# Reading a Helical Interface: A Minibinder on a VRR-NUC Domain

The target is a VRR-NUC domain-containing protein from *Methylorubrum*, a member of a nuclease-like family; the sequence shown may be one domain of it.

Target sequence: MTKPFRLTAPRQSPEANIQRAILAYLGRTLPHGFLIHHSPNGGMSKGENGRNRGLGTKPGWPDLQIVGRTADGEPFTAYLEVKAPRGQTSPEQIVIHDRLKECGYPVAVVRSITDAREAVRSWPVASRDAAIRTGGAA

The binder is a 65-residue minibinder of three helices.

Starting design: DEEEEEKQWEDLKILAAVEYLDEMEEEGEEPNPKTEKEFEEFLKELRKIFKENGWDEALERLLNA

Structure prediction before any mutation:
Amino acid sequence: MTKPFRLTAPRQSPEANIQRAILAYLGRTLPHGFLIHHSPNGGMSKGENGRNRGLGTKPGWPDLQIVGRTADGEPFTAYLEVKAPRGQTSPEQIVIHDRLKECGYPVAVVRSITDAREAVRSWPVASRDAAIRTGGAA
Amino acid sequence: DEEEEEKQWEDLKILAAVEYLDEMEEEGEEPNPKTEKEFEEFLKELRKIFKENGWDEALERLLNA
Repeated sequence: MTKPFRLTAPRQSPEANIQRAILAYLGRTLPHGFLIHHSPNGGMSKGENGRNRGLGTKPGWPDLQIVGRTADGEPFTAYLEVKAPRGQTSPEQIVIHDRLKECGYPVAVVRSITDAREAVRSWPVASRDAAIRTGGAA
Repeated sequence: DEEEEEKQWEDLKILAAVEYLDEMEEEGEEPNPKTEKEFEEFLKELRKIFKENGWDEALERLLNA
């Protein structure tokens, strides 16, 4: 049997669409030469997770790692955790986020482009966000 | 949701503005009255799609534009 909603509109998870929008914003706003890496931390079997831990994988690692240089040319890394509006930070995520912050890296939970924009504005990077004009649509 | 809808629209506006700046840079142009007028017209169309068809459809319009 073909799927009942099958051909009128694509099926999309709310979190996947939020992440797509955030990635599009970051890719267009961050300076040239920046890398945005998505860590596939979910959806693994229990056996696969056990093997991965033996190889050094850390549960709770943030969804996105941003790598580039500051406006002054120094190495820069930051992390973003993408959440649906009601998503909660797990205990494992809290531990890893705290350790990354303790090392001096920015870590932010983002649920929208507006959240991502606030994070980028807090970073010492020469983003294109300051040039953004949204116009006065009525 | 009226408050959630306003937050979603603000997100769409930010993304559209970033795309507009990216297009200007790619063409080697600065924003000017003509391109700003075209951008405002695009925002009006995008808001109509968002109000009539929802977030997912408006986002697809931006990402596939």

Every structure and every outcome described here was computed; nothing was measured in the laboratory.

In the starting model, helices 1 and 3 of the binder lay against the target, while helix 2 mostly faced away. On helix 1, D11 bonded with the target's I113 and T114, and I14, L15 and V18 formed a greasy strip against Y25, I113 and their neighbors. Further along, D22 and E25 faced the target's R128. On helix 3, W55 and L59 rested on A21, D56 reached N17, and E60 paired with R20. Each round below altered the best design so far, called the parent.

## Helix 1 at R28 and helix 3 at N17

The first round combined E to S at position 19, K to E at position 34, E to K at position 52 and D to Q at position 56. In the parent, E19 only grazed the target's R28 and D56 hydrogen-bonded to N17; K34 and E52, on helix 2, had no steady target contact. In simulations of the complex, the four-mutation variant was predicted to bind far more favorably than the parent, and it became the new parent. S19 now hydrogen-bonded to R28 and lay against it, while Q56 kept the bond to N17 and added packing. The longer side chain at 56 may have helped, but the round cannot divide the credit among its mutations.

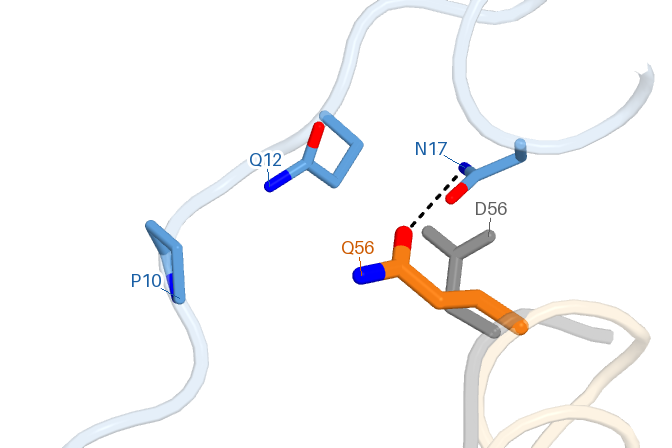
D to Q at position 56, near the target's P10, Q12 and N17, with the old side chain gray, the new one orange and the target's residues blue. The close-ups each come from a single predicted structure, whose polar contacts are dashed; some don't hold up in repeat predictions, and the text doesn't count them.

## Helix 1 along I113 and Y25

The second round paired D to M at position 11 with Y to F at position 20. D11 packed on the target's S112 and I113, hydrogen-bonded to T114, and also bonded to the backbone of I113 and T114. Y20 had no steady target contact. The predicted affinity of the double variant, set against the parent, came out far behind, and the parent stayed. The model gave no trustworthy placement, so no new contacts can be read. Methionine carries no charge and is a poor substitute for aspartate's polar bonds, which probably contributed.

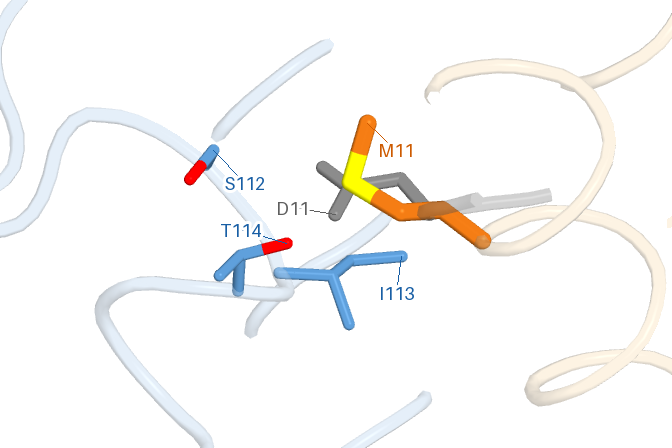
D to M at position 11, beside the target's S112, I113 and T114.

Next came L to F at position 15 and V to H at position 18. L15 packed on the target's A24, Y25 and I113; V18 packed on Y25, R28 and I132. As a result of the two mutations, predicted affinity decreased sharply, and the parent was kept. Again the complex lacked a reliable pose. A bulkier ring at 15 and a more polar one at 18 may both have suited this greasy strip poorly, though the round does not separate them.

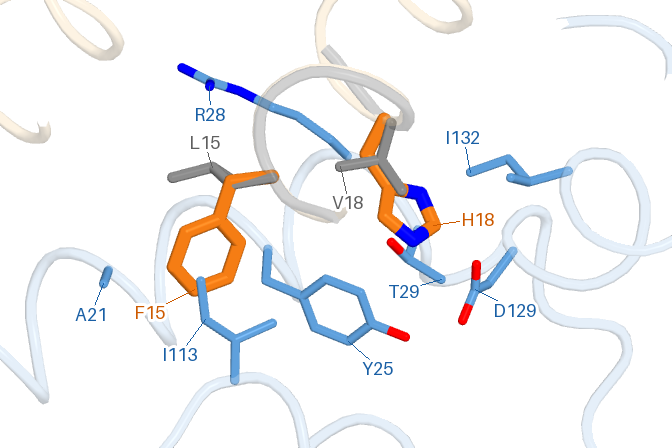
L to F at position 15 and V to H at position 18, laid onto the earlier design's pose near the target's A21, Y25, R28, T29, I113, D129 and I132.

## R28, R20 and the outer polar contacts

The fourth round tried S to W at position 19 and P to M at position 31. S19 hydrogen-bonded to the target's R28 and packed on it, while P31, in the loop after helix 1, had no steady contact. Swapped into the parent, the pair strongly impaired predicted binding and was dropped. W19 only brushed M1 and R28, and the whole pose moved: E25 lost its hydrogen bond to H32, and Q56 lost its packing on N17. Tryptophan's bulk is a plausible cause, since M31 still touched nothing steadily.

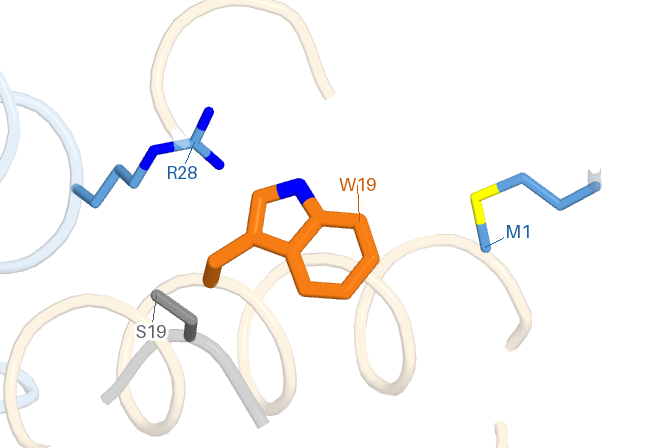
S to W at position 19, beside the target's M1 and R28.

The fifth round joined P to K at position 31 with E to Q at position 60. P31 still lacked a steady partner, whereas E60, on helix 3, formed a salt bridge with the target's R20. Grafting both onto the parent loosened its predicted grip on the target, so neither was carried forward. K31 skimmed A131, Q60 made only slight contact with R20, and Q56 lost its hydrogen bond to N17 as the pose shifted. Glutamine is neutral and cannot form the salt bridge, a likely part of the loss.

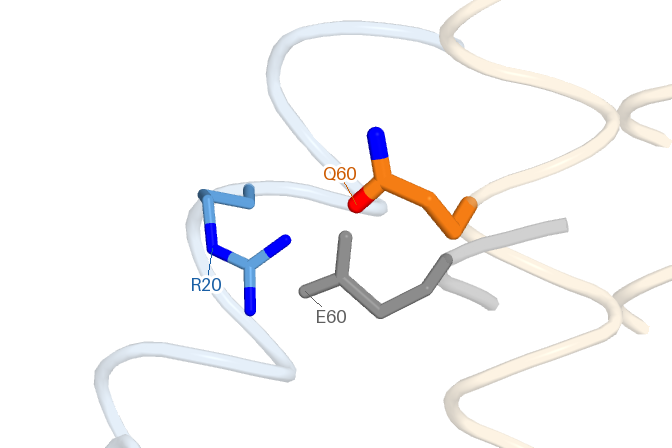
E to Q at position 60, facing the target's R20.

The sixth round changed E to Q at position 25 and Q to E at position 56. E25 hydrogen-bonded to the target's H32 and formed a salt bridge with R128; Q56 bonded to and packed on N17. In simulations of the complex, this variant was predicted to bind about as favorably as the parent, which was retained. Q25 kept only faint contact with H32 and R128, but E56 preserved both interactions with N17. Glutamate and glutamine are similar in size, which may explain why 56 tolerated the swap.

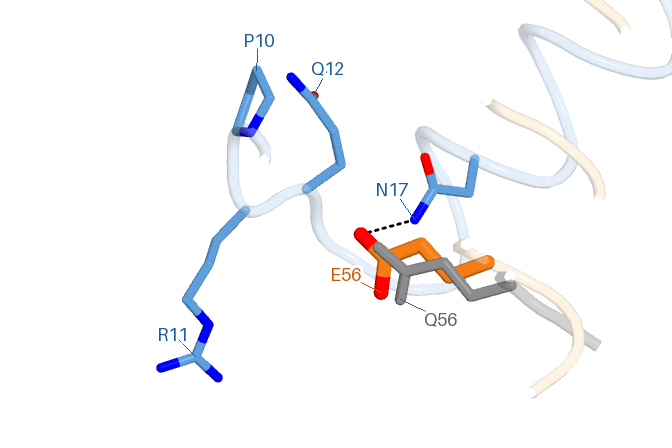
Q to E at position 56, near the target's P10, R11, Q12 and N17.

## Both contact helices, from I113 to R20

The seventh round made four mutations: D to R at position 11, Q to Y at position 56, L to I at position 59 and E to D at position 60. In the parent, D11 held S112, I113 and T114 of the target, Q56 held N17, L59 packed on N17 and A21, and E60 paired with R20. The predicted affinity of the combined variant, set against the parent, came out far behind, and the parent remained. With no dependable pose, its contacts are unknown. Reversing the charge at 11 is one likely contributor, but the other three mutations cannot be excluded.

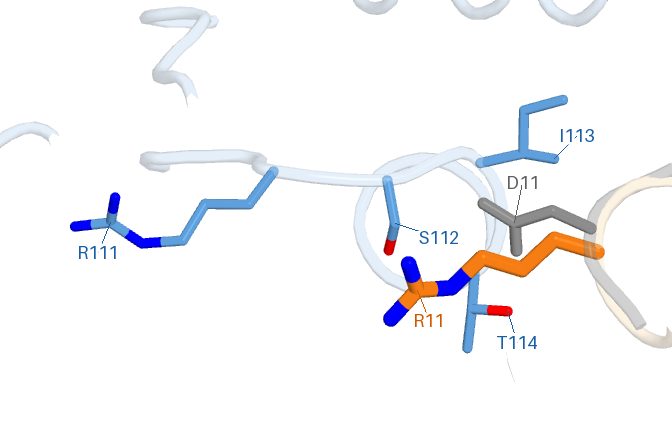
D to R at position 11, laid onto the earlier design's pose near the target's R111, S112, I113 and T114.

The eighth round paired E to K at position 27 with E to D at position 60. E27 had no steady target contact; E60 had its salt bridge with the target's R20. As a result of the pair, predicted affinity increased, and both mutations entered the new parent. D60 kept the salt bridge, consistent with a need for negative charge there, while K27 still touched nothing steadily. Elsewhere, V18 gained packing on T29, W55 on N17, and Q56 a hydrogen bond to the backbone of Q12.

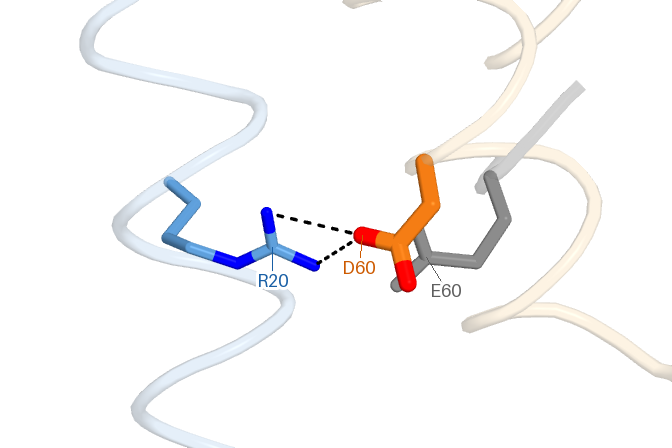
E to D at position 60, facing the target's R20.

The ninth round combined L to N at position 15 with L to Y at position 59. L15 packed on the target's A24, Y25 and I113; L59, on helix 3, packed on R20 and A21. Swapped into the parent, the two mutations severely impaired predicted binding, and the parent stood. The model could not place the complex with confidence. Asparagine's polarity probably fits poorly among the greasy neighbors of 15, while tyrosine's larger ring may have crowded 59.

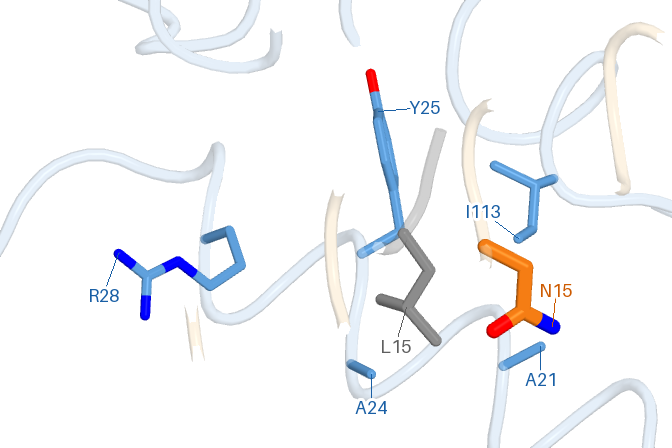
L to N at position 15, near the target's A21, A24, Y25, R28 and I113.

## The outward faces and the H32–R128 edge

The tenth round took E to R at position 5, on helix 1, and L to M at position 43, on helix 2. Neither old residue had a steady target contact. Grafting the pair onto the parent improved its predicted grip on the target, and both were carried forward. R5 and M43 also touched nothing steadily, and V18 lost its packing on R28. The contacts therefore do not explain the gain.

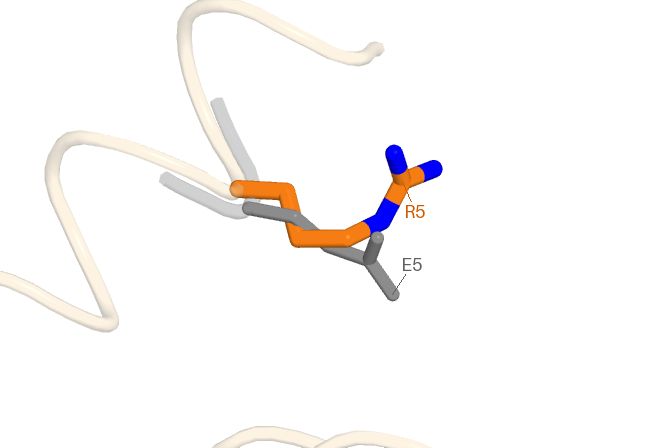
E to R at position 5, with no target residue close enough to be drawn.

The eleventh round tested E to D at position 25 with L to M at position 62. E25 joined the target's H32 by a hydrogen bond and R128 by a salt bridge, whereas L62 only grazed R28. In simulations of the complex, this variant was predicted to bind less favorably than the parent, so the parent was unchanged. D25 kept just a light touch on R128, and M62 had no steady contact. Aspartate's shorter side chain may have left it short of its partners.

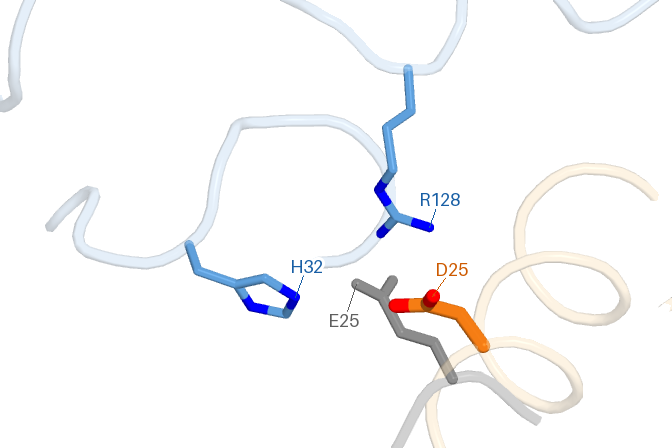
E to D at position 25, near the target's H32 and R128.

The twelfth round set S to Y at position 19 alongside E to R at position 23. S19 bonded to and packed on the target's R28; E23 had no steady partner. The predicted affinity of the double variant, set against the parent, came out behind, and it was set aside. Y19 kept both interactions with R28, and R23 remained without steady contact, but E25 lost its hydrogen bond to H32. Tyrosine's extra bulk may have disturbed the surroundings, though its own contacts do not show why binding should weaken.

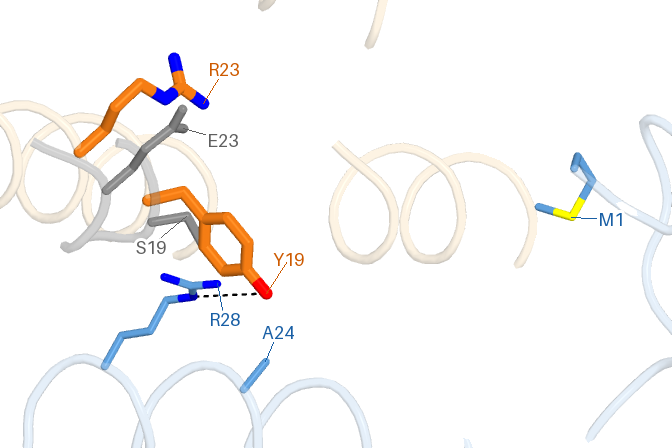
S to Y at position 19 and E to R at position 23, near the target's M1, A24 and R28.

## The greasy strip and the polar ends

The thirteenth round put I to E at position 14 and L to W at position 59. I14 packed on the target's Y25, I113 and R117; L59 packed on N17, R20 and A21. As a result, predicted affinity decreased sharply, and the parent was retained. No firm pose emerged. A charged glutamate is likely a poor replacement for isoleucine beside Y25 and I113, but tryptophan's size at 59 may also have contributed.

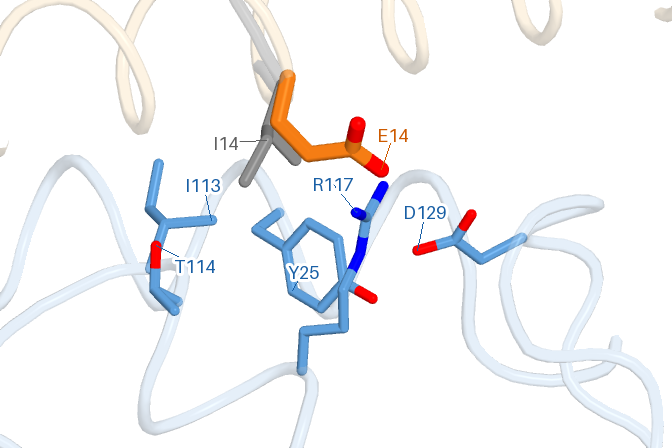
I to E at position 14, laid onto the earlier design's pose near the target's Y25, I113, T114, R117 and D129.

The fourteenth round made E to D at position 10, D to E at position 22, E to Q at position 25 and Q to I at position 56. E10 had no steady contact. D22 packed on the target's R28 and paired with R128, E25 held H32 and R128, and Q56 bonded to N17 and to the backbone of P10 and Q12, while packing on R11, Q12 and N17. Swapped into the parent, the set impaired predicted binding and was not kept. E22 paired with R28 instead, Q25 barely met its old partners, and I56 packed only on N17 as the pose shifted. Isoleucine's side chain cannot hydrogen-bond, a probable part of the cost.

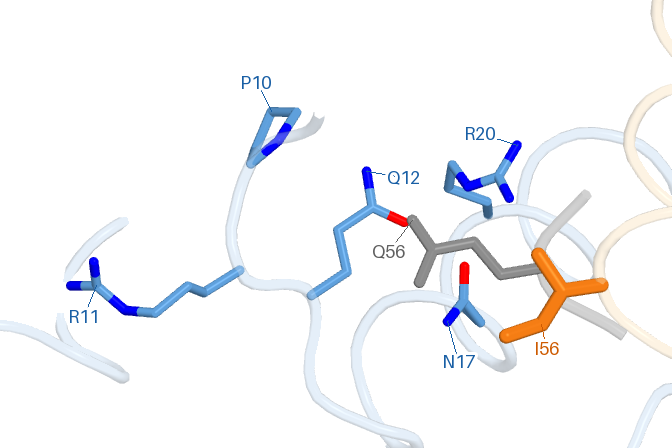
Q to I at position 56, near the target's P10, R11, Q12, N17 and R20.

The fifteenth round joined D to Q at position 11 with L to I at position 15. D11 still held S112, I113 and T114 of the target, and L15 packed on A24, Y25 and I113. Grafting both onto the parent greatly loosened its predicted grip on the target, and the parent stayed. Q11 kept its packing and a bond to the backbone of I113 but lost T114. I15 packed on A21 and I113, losing A24 and Y25. The loss of charge at 11 and the altered shape at 15 may both matter.

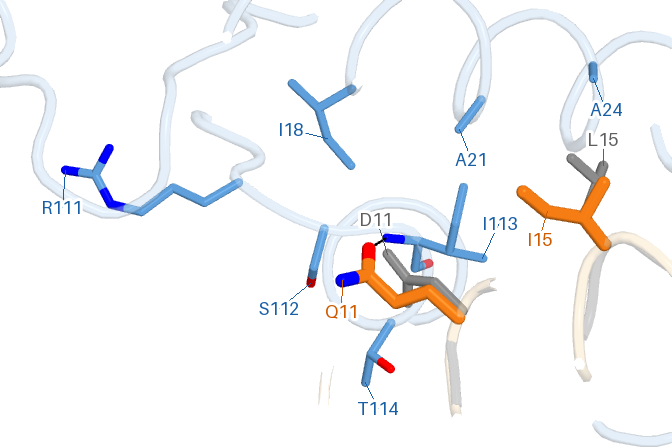
D to Q at position 11 and L to I at position 15, near the target's I18, A21, A24, R111, S112, I113 and T114.

The sixteenth round changed D to S at position 22 and D to G at position 60. D22 packed on the target's R28 and formed a salt bridge with R128; D60 formed one with R20. In simulations of the complex, this variant was predicted to bind less favorably than the parent, which was kept. S22 still packed on R28, but G60 had no steady contact, and Q56 lost its contacts with P10, R11 and the backbone of Q12. Losing two negative charges opposite arginines is a likely reason.

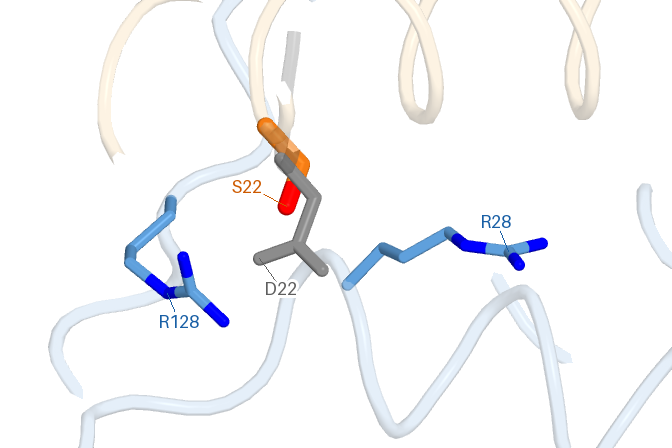
D to S at position 22, near the target's R28 and R128.

The seventeenth round combined D to N at position 11, V to I at position 18, S to R at position 19 and L to S at position 63. D11 held S112, I113 and T114 of the target, V18 packed on Y25 and T29, S19 bonded to and packed on R28, and L63 packed on R20. The predicted affinity of this variant, set against the parent, came out far behind, and the parent remained. The model offered no reliable pose. An arginine at 19 would probably repel R28, but the blame cannot be assigned to one mutation.

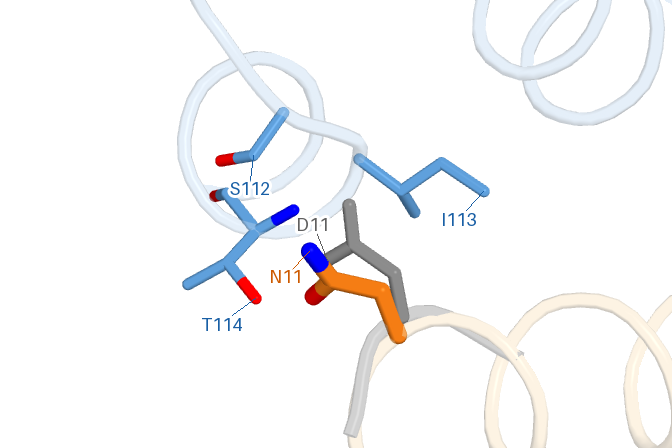
D to N at position 11, laid onto the earlier design's pose near the target's S112, I113 and T114.

The eighteenth round paired E to Q at position 25 with L to H at position 59. E25 held the target's H32 and R128, and L59 packed on N17, R20 and A21. As a result, predicted affinity decreased sharply, and the parent was kept. Q25 hydrogen-bonded to R128, but H59 packed only on A21, and Q56 lost its contacts with P10, R11 and the backbone of Q12 as the pose shifted. Histidine, more polar than leucine, probably fills this spot less well.

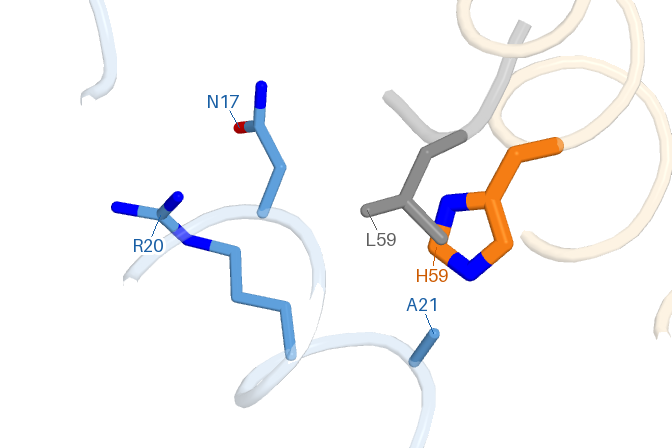
L to H at position 59, near the target's N17, R20 and A21.

The best design overall was therefore the parent established in the tenth round, predicted to bind far more strongly than the starting design.

Final design: DEEEREKQWEDLKILAAVSYLDEMEEKGEEPNPETEKEFEEFMKELRKIFKKNGWQEALDRLLNA

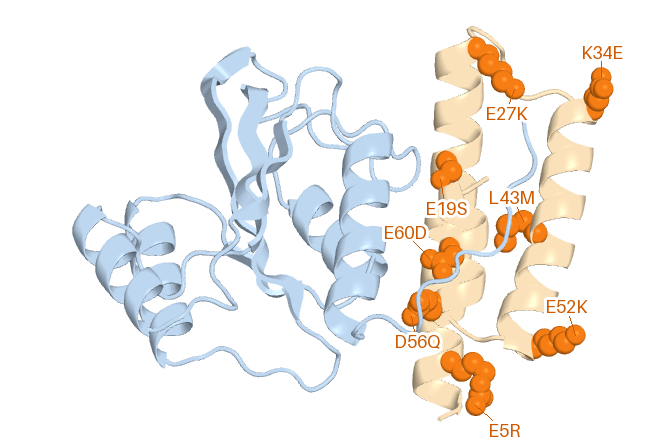
The whole final complex, with the target pale blue, the binder pale orange and the side chains that differ from the start shown as orange spheres.

## What this target wants from a binder

The predictions favor a greasy strip on helix 1, with I14, L15 and V18 against the target's Y25 and I113, and L59 on helix 3 against N17, R20 and A21. Polar, charged or differently shaped replacements at these positions all appeared in variants predicted to be far worse, though always alongside other mutations.

They also favor aspartate at 11, where its charge and bonds meet I113 and T114. Methionine, arginine, glutamine and asparagine each featured in a large predicted loss, never alone. At 60, a negative charge suits R20: aspartate was carried forward, while glutamine and glycine appeared in weaker variants. Aspartate at 22 is the safer choice near R28 and R128. Glutamate at 25 is reasonable but less settled, since glutamine there accompanied one nearly neutral result.

At 19, small, neutral serine is favored beside R28, with tryptophan, tyrosine and arginine best avoided. At 56, a long polar side chain such as glutamine, or possibly glutamate, suits N17 and the nearby loop better than isoleucine or tyrosine appeared to. Finally, mutations away from the contacts, such as those at 5, 27 and 43, can accompany predicted gains, but the contacts give no rule for choosing them.